Design review: a minibinder against a Caulobacter copper-binding protein

The site on this copper-binding protein, from an unclassified Caulobacter, poses a problem of fitting a largely nonpolar surface. Loops and a stretch of helix present aromatic rings, methionines and a proline, interspersed with polar groups. A binder has to cover the greasy side chains without crowding them or cutting polar atoms off from both water and a bonding partner.

The target sequence, which may be one domain of the protein: MRAPLPFAALAAFLALSPPAVSAQAQGGEWSSAQTIEIQLSNYKFEPNTITMRRGQPYRLHLVSTGDHSFSSPKFFAAAQIAPQDAAMVTGGKIEVDKGAPRDVLLIPQQVGTYEFHCTHFMHAPMGMSGHITVQ

The starting design, a helical minibinder of 71 residues: GEEEDLEDLDLTPEDRRLYRRVRRRHFDEYVERFRAQGLSPEAAAERVRRAFREWFRLAFENGDLDELDGL

The predicted pose of the binder on its target:
Amino acid sequence: MRAPLPFAALAAFLALSPPAVSAQAQGGEWSSAQTIEIQLSNYKFEPNTITMRRGQPYRLHLVSTGDHSFSSPKFFAAAQIAPQDAAMVTGGKIEVDKGAPRDVLLIPQQVGTYEFHCTHFMHAPMGMSGHITVQ
Amino acid sequence: GEEEDLEDLDLTPEDRRLYRRVRRRHFDEYVERFRAQGLSPEAAAERVRRAFREWFRLAFENGDLDELDGL
């Protein structure tokens, strides 16, 4: 007695494919994202001058030695933010706590120069600011 | 430029009291920080006054004044 033909196994394979579609959607245009790492500390961003290309995917990797923020409302409004990361960008800023790195996947959509700063007490006037040039 | 003054903001009396309270509480600390950078006492005091105005303007424009009560 031989087992049934491979066609039944093929049909079962197709029935299990839906989970792979979800994973593929998550990895699509973001899989080529270039990482930009920014270190946050009292009272600076390193680097504080960033260049991006319009239409290119980036992973903004924010790492902090204290409690800081990355605020750039105009930049985030001019970027496509990955849906899974949209909740992290509240009011055009990302809170970055000590030891809790943040990742935001985005595609800049509009050429320009965008200011960013920390919103924590006195940090910006003490020099905690920078800019992103999208070209 | 040099006219980054709070007078052009629509501040309530409560906002002005908050600004003065926070400035009074922290003024000497930040004067010492600017003096450590080499500023004279008079220049450090002026720089601190400018820095507090800059900070408060950013907080006001960002809708963040409620977060300042603990300062």

All structures and binding verdicts here come from computation, not from experiment.

The site comprises the target's loop residues Tyr43, His120, Phe121 and Met122 and its helical Pro125 and Met126. The starting binder meets it mainly with its first two helices, and also reaches the target's His117 and Lys93. Each mutant is compared with the reference, the best design so far, which is initially the starting design. Mutated positions always belong to the binder.

The first mutant combines Tyr30 to Arg, in helix 1, with Phe52 to Met, in helix 2. Both original rings pack against the target's Phe121 and Met122, and Tyr30 also reaches Met126. Engineered into the reference, the mutations loosen predicted binding and are dropped. No reliable pose emerges, so new contacts cannot be described. Trading two rings for flexible chains, one charged, plausibly spoils a nonpolar surface, but their separate effects are unknown.

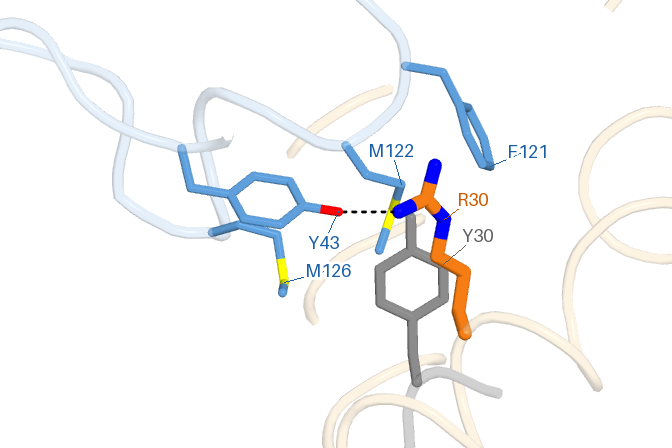
Tyr30 to Arg beside the target's Tyr43, Phe121, Met122 and Met126, with the old side chain in gray, the new one in orange and target residues in blue. Here and below, any dashes link polar atoms that lie close in one sampled model; the text counts only contacts that most of the models share.

Asn62 to Ala shortens a helix 2 residue that only grazes the target's His117 and Thr119. In this variant, the modelled bond with the target is stronger than in the reference, and it becomes the new reference. Ala62 has no lasting contact with the target, so the contacts do not explain the gain. Alanine's greater preference for helices may contribute.

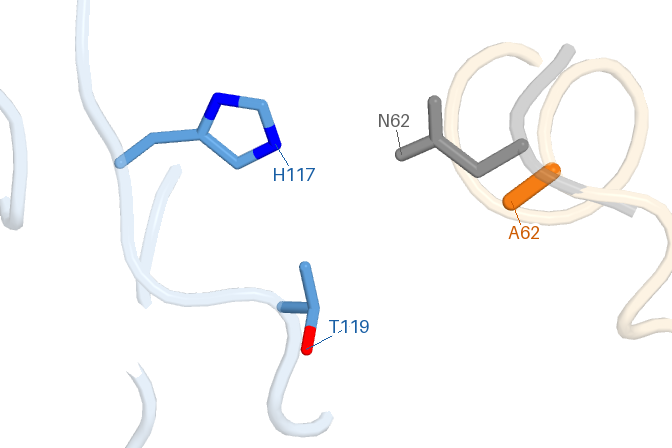
Asn62 to Ala near the target's His117 and Thr119.

Trp55 to Glu replaces a large helix 2 ring that lies against the target's Phe121, Met122 and Pro125. Under this mutation, predicted binding is better, and Glu55 is carried forward. It packs against the same residues and adds a hydrogen bond to the backbone of Met122. The likely advantage is a chain with enough hydrocarbon to pack and a tip that can accept a bond from a backbone amide.

The surrounding interface also rearranges. The binder's Glu29 now hydrogen bonds to the target's Tyr43, Arg33 switches its bond from Tyr43 to the backbone of Met126, and Ala51 gains contact with Met122. The binder's His26 leaves Phe121, and Arg47 loses its bond to the backbone of Pro125. Some of the benefit may come from this resettling.

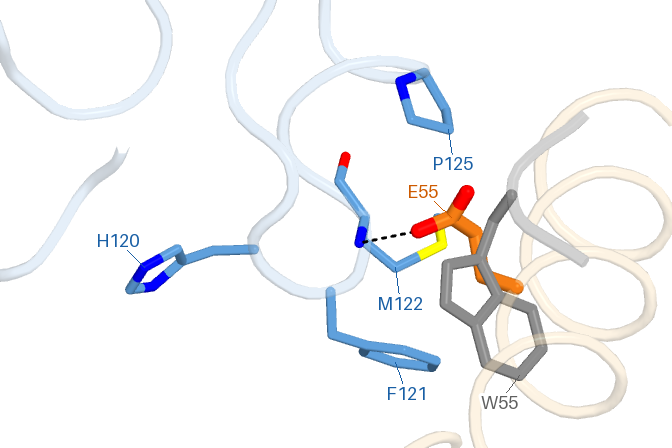
Trp55 to Glu among the target's His120, Phe121, Met122 and Pro125.

Gln37 to Glu adds a charge in helix 1, where the glutamine just brushes the target's Met126. The variant should bind about as well as the reference, which keeps Gln37. Glu37 makes no persistent contact, suggesting that the glancing touch is worth little.

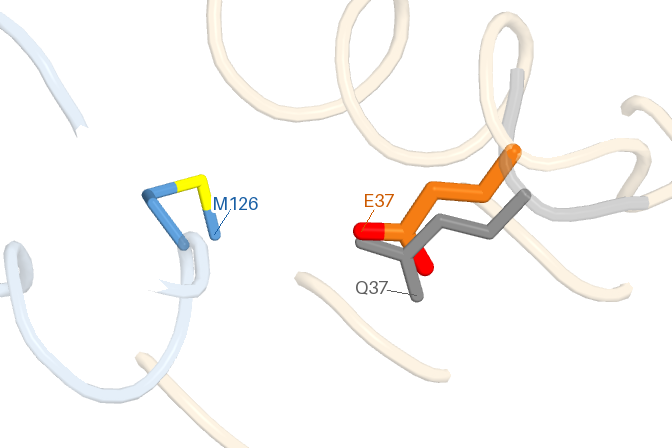
Gln37 to Glu near the target's Met126.

Phe34 to Tyr, in helix 1, comes with Ala51 to Val, in helix 2. Phe34 rests on the target's Met126, and Ala51 on Met122 and Pro125. The prediction marks this mutant as probably a better binder, and both mutations join the reference. Tyr34 stays on Met126 and hydrogen bonds to the backbone of Pro125, presumably through its hydroxyl to the carbonyl. Val51 offers more nonpolar surface to the partners alanine had. Either could account for the gain, as neither is tested alone.

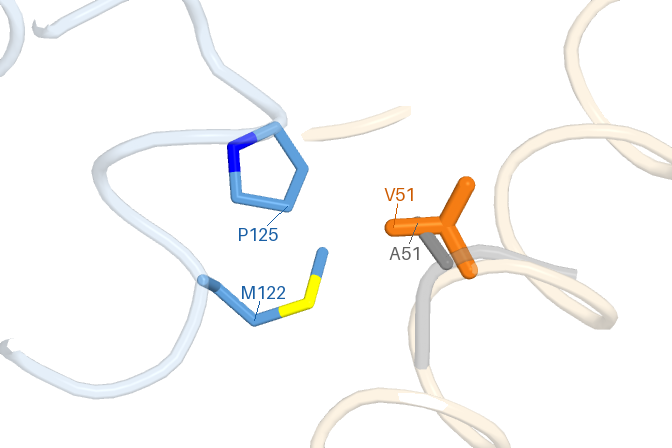
Ala51 to Val against the target's Met122 and Pro125.

Glu67 to Lys, in helix 3, and Gly70 to Asp, in the terminal loop, alter residues with no steady hold on the target. The mutant is expected to bind about as avidly as the reference and is not adopted. Neither new side chain engages the target, which probably explains why the altered charges matter so little.

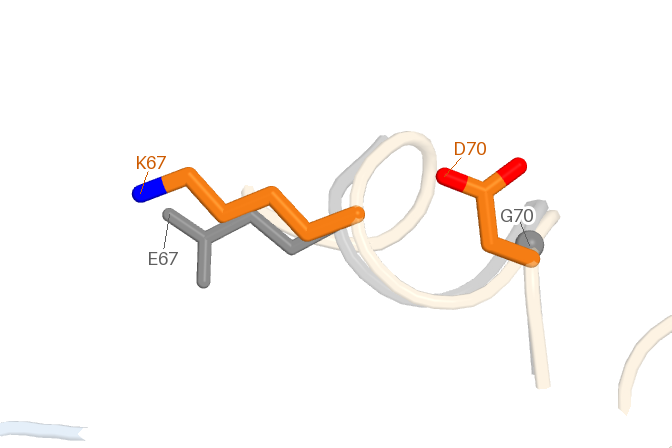
Glu67 to Lys and Gly70 to Asp, with no target residue near enough to draw.

Leu18 to Lys, in helix 1, is paired with Leu58 to Ala, in helix 2. Neither leucine consistently touches the target in the reference, although Leu58 met His117 in the starting design. Introduced together, the mutations preserve predicted binding, and the reference stands. The replacements also stay clear of the target, so these leucines appear dispensable for the interface.

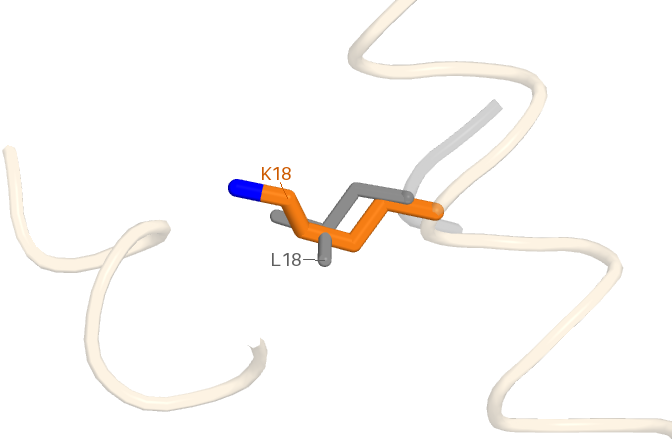
Leu18 to Lys, with no target residue close enough to show.

Glu29 to Gln is combined with the same Leu58 to Ala mutation. Glu29, in helix 1, packs against and hydrogen bonds to the target's Tyr43, while Leu58 has no steady partner there. In this variant, the computed association is about as strong as in the reference, and neither mutation is kept. Gln29 retains the hydrogen bond but not the packing, and Ala58 remains out of contact. A negative charge seems unnecessary at position 29.

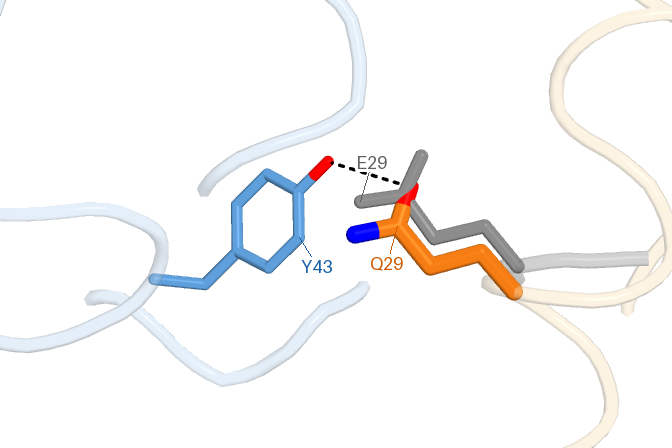
Glu29 to Gln beside the target's Tyr43.

Phe52 to Tyr adds a hydroxyl to the helix 2 ring that sits against the target's Phe121 and Met122. With this mutation, modelled binding is worse, so Phe52 stays. Tyr52 keeps both partners, while the binder's Val22 gains contact with Phe121 and Tyr30 with Tyr43. These contacts do not explain the loss. One possibility is that the hydroxyl, which makes no hydrogen bond to the target, is costly to bury in nonpolar surroundings.

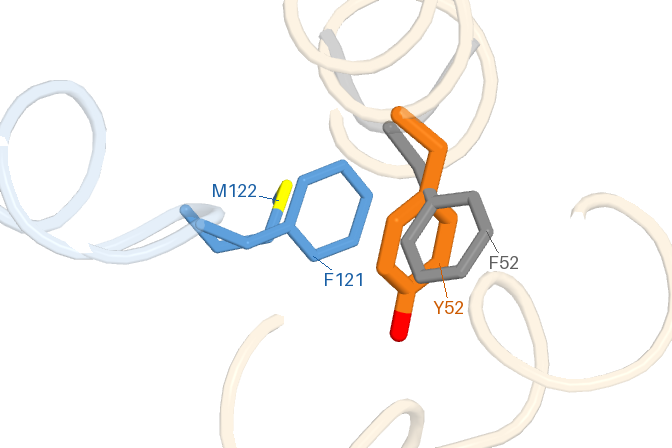
Phe52 to Tyr against the target's Phe121 and Met122.

Glu55 to Tyr changes the residue that packs against the target's Phe121, Met122 and Pro125 and bonds to the Met122 backbone. The variant should bind far less tightly than the reference and is discarded. It yields no dependable pose. A rigid ring probably cannot place a polar atom where glutamate does. Bulk alone is an incomplete explanation, since the larger tryptophan did dock in the earlier designs.

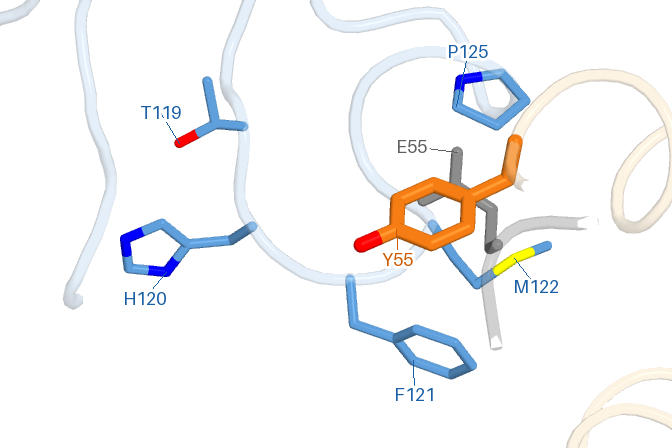
Glu55 to Tyr among the target's Thr119, His120, Phe121, Met122 and Pro125.

Leu68 to Phe enlarges a helix 3 residue that leans on the target's Phe121. The computed verdict is a probably worse binder, and Leu68 is retained. Phe68 still touches Phe121, so no lost contact accounts for the result. A flat ring may simply fit this space less well than a branched aliphatic chain.

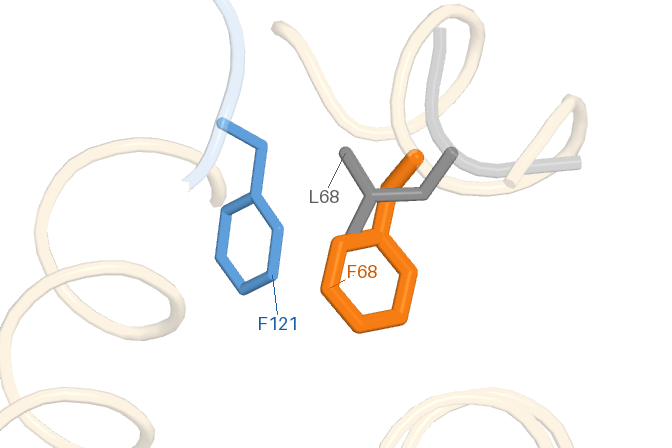
Leu68 to Phe beside the target's Phe121.

Phe27 to Tyr and Glu29 to Gln both lie in helix 1. Phe27 has no regular contact with the target, whereas Glu29 bonds to and packs against Tyr43. This mutant is predicted to bind less avidly than the reference and is set aside. Gln29 keeps both interactions, and Tyr27 remains off the target. Because Gln29 was tolerated in another pairing, suspicion falls on Tyr27, perhaps through the binder's own packing, though no mutant isolates it.

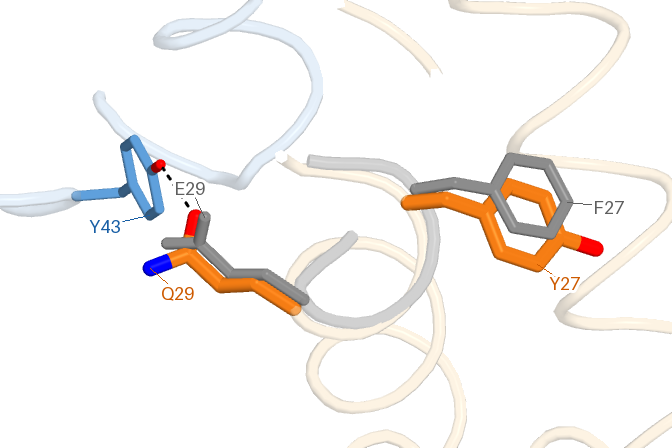
Glu29 to Gln and Phe27 to Tyr, shown with the target's Tyr43.

Glu29 to Phe puts a ring in place of the carboxylate chain that bonds to and lies along the target's Tyr43. Built into the reference, the mutation weakens predicted binding and is not kept. Phe29 packs against Tyr43 without a hydrogen bond. The missing bond or an awkward fit of the ring could be responsible, and this mutant cannot distinguish them.

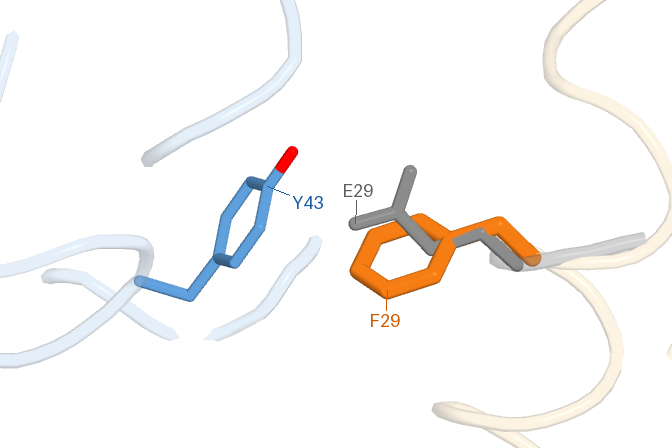
Glu29 to Phe beside the target's Tyr43.

Asp64 to Glu lengthens an acidic residue in helix 3. Asp64 formed a salt bridge with the target's Lys93 in the starting design but has no stable contact in the reference. In this variant, modelled binding is about as strong as before, and Asp64 stays. The extra reach does not restore the bridge, consistent with a position now outside the interface.

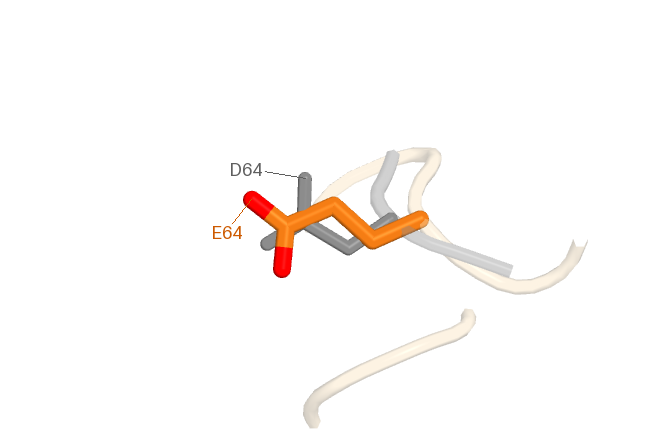
Asp64 to Glu, with no target residue within drawing range.

Glu55 to Ser shortens the side chain that spans the target's Phe121, Met122 and Pro125 and bonds to the Met122 backbone. Under this mutation, predicted binding is much worse, and Glu55 remains. The complex has no trustworthy pose. Serine is polar but probably too short to supply either the packing or the bond. Alongside tryptophan and tyrosine, it suggests that this position needs the right length and polar tip together.

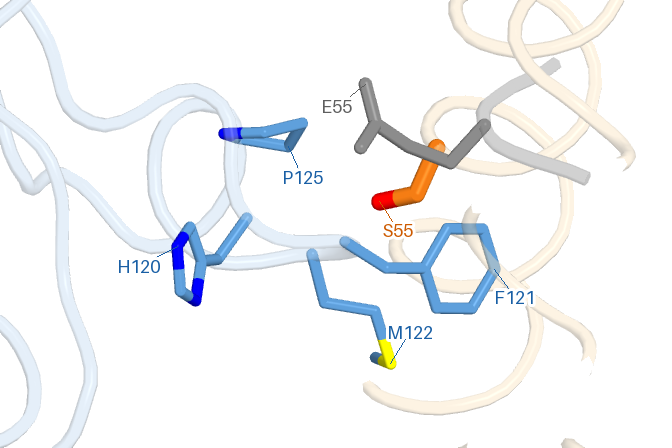
Glu55 to Ser among the target's His120, Phe121, Met122 and Pro125.

Glu29 to Leu places an aliphatic chain where glutamate packs against and hydrogen bonds to the target's Tyr43. The variant is expected to bind about as well as the reference, which is unchanged. Leu29 packs against Tyr43 with no hydrogen bond, so that bond appears replaceable. Since glutamate, glutamine and leucine can all serve, phenylalanine's drawback is more likely its size or shape.

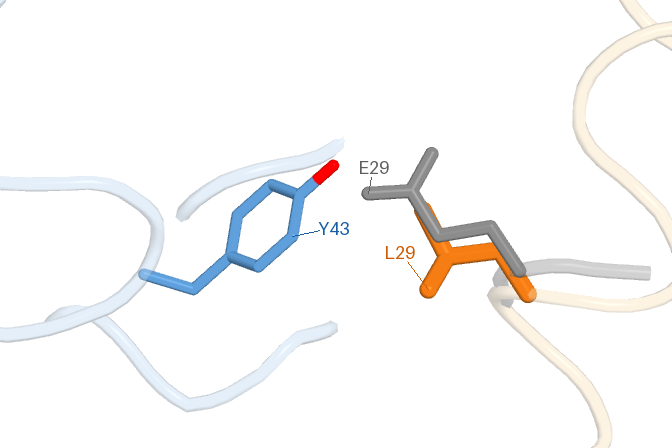
Glu29 to Leu beside the target's Tyr43.

Tyr30 to Met, in helix 1, accompanies Leu68 to Trp, in helix 3. Tyr30 covers the target's Met122 and Met126, and Leu68 touches Phe121. The prediction points to a far worse binder, and both mutations are dropped. No convincing pose is found. Losing the ring over the methionines and crowding Phe121 are both plausible causes, and their shares cannot be separated.

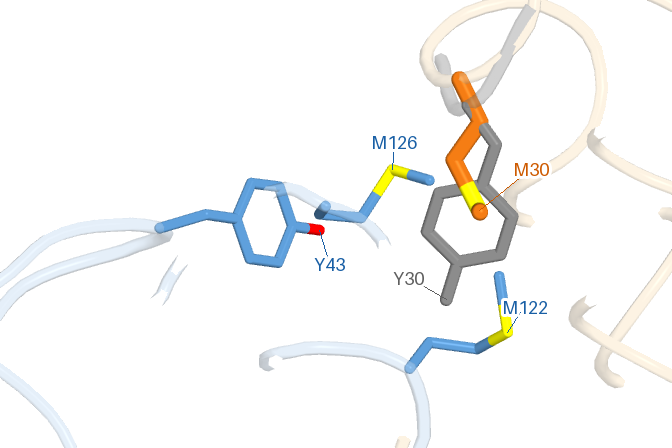
Tyr30 to Met with the target's Tyr43, Met122 and Met126, the variant laid onto the earlier design's pose.

Val51 to Asn is paired with Leu68 to Val. Val51, in helix 2, packs against the target's Met122 and Pro125, and Leu68, in helix 3, against Phe121. The mutant should bind less avidly than the reference and is not carried forward. Both replacements keep their partners, but helix 1 contacts change: the binder's Tyr30 takes over bonding and packing with Tyr43 from Glu29, and Arg33 loses its bond to the Met126 backbone. A polar amide on a nonpolar patch, a shorter chain at Phe121, or both may be responsible.

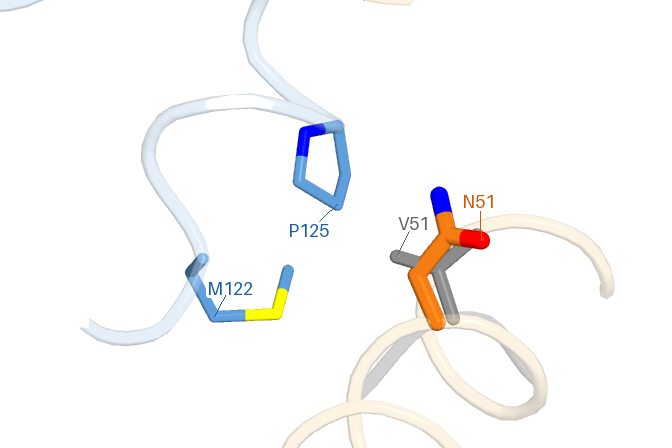
Val51 to Asn against the target's Met122 and Pro125.

Tyr30 to Gln comes with Phe56 to Val. Tyr30, in helix 1, lies over the target's Met122 and Met126, while Phe56, in helix 2, only skims Phe121. Engineered into the reference, the mutations greatly loosen predicted binding and are discarded. The binder shifts on the target. Gln30 packs against Met126 and bonds to its backbone but misses Met122, and Val56 has no steady contact. The binder's Glu29 and Arg33 leave Tyr43, His26 meets Tyr43 and Met126, and Arg33 bonds to the Pro125 backbone. The new bonds apparently cannot make up for the lost arrangement, which either ring may have supported.

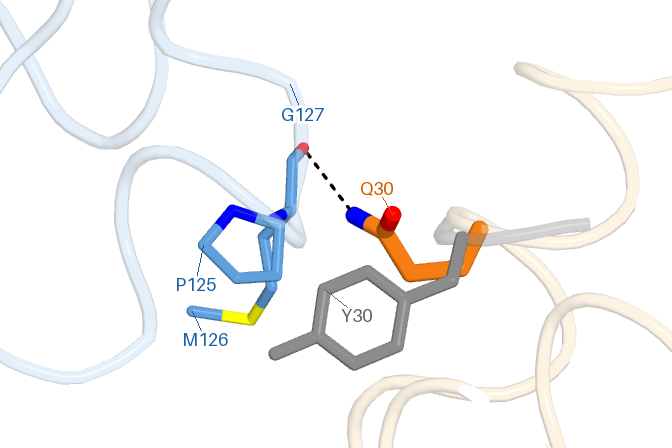
Tyr30 to Gln with the target's Pro125, Met126 and Gly127, the old binder laid onto the new pose.

The best design overall carries Phe34 to Tyr, Ala51 to Val, Trp55 to Glu and Asn62 to Ala. It is predicted to bind far better than the start, with a confidently modelled interface.

Its sequence: GEEEDLEDLDLTPEDRRLYRRVRRRHFDEYVERYRAQGLSPEAAAERVRRVFREEFRLAFEAGDLDELDGL

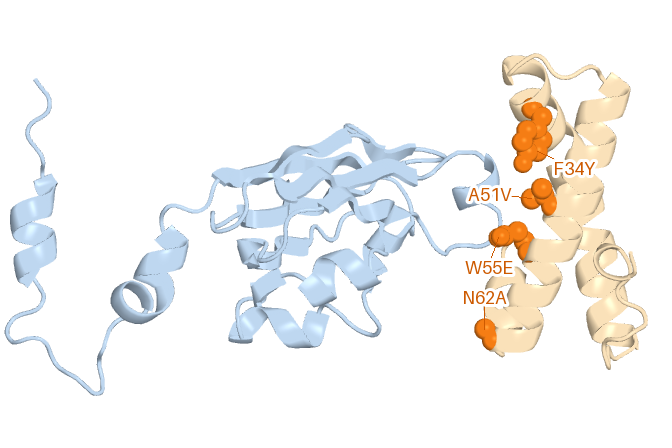
The final complex, with the target in pale blue, the binder in pale orange and side chains that differ from the start as orange spheres.

The predictions favor a binder that covers the target's Phe121, Met122, Pro125 and Met126 with well-fitted side chains and hydrogen bonds to the nearby backbone. The clearest preference is for glutamate at binder position 55, packing across this patch while bonding to the backbone of Met122. Tryptophan is less favorable there, and tyrosine and serine fare far worse than glutamate. Tyr34 and Arg33 supply backbone bonds to Pro125 and Met126, with Tyr34 favored jointly with a small nonpolar valine at 51.

The nonpolar contacts favor phenylalanine over tyrosine at binder position 52 and leucine at 68, with Leu71 also covering the target's Phe121. Tyr30 is worth keeping over the methionines: every mutant lacking it is predicted to lose binding, although each carries a second mutation. Facing the target's Tyr43, position 29 accepts a medium-sized chain, polar or aliphatic. Alanine is favored at 62 and Phe27 is safer left alone, while positions 18, 37, 58, 64, 67 and 70 tolerate the changes tried. The predictions argue against aromatic rings at 29, 55 and 68, and against adding polar groups to the nonpolar patch unless they have a partner to bond with.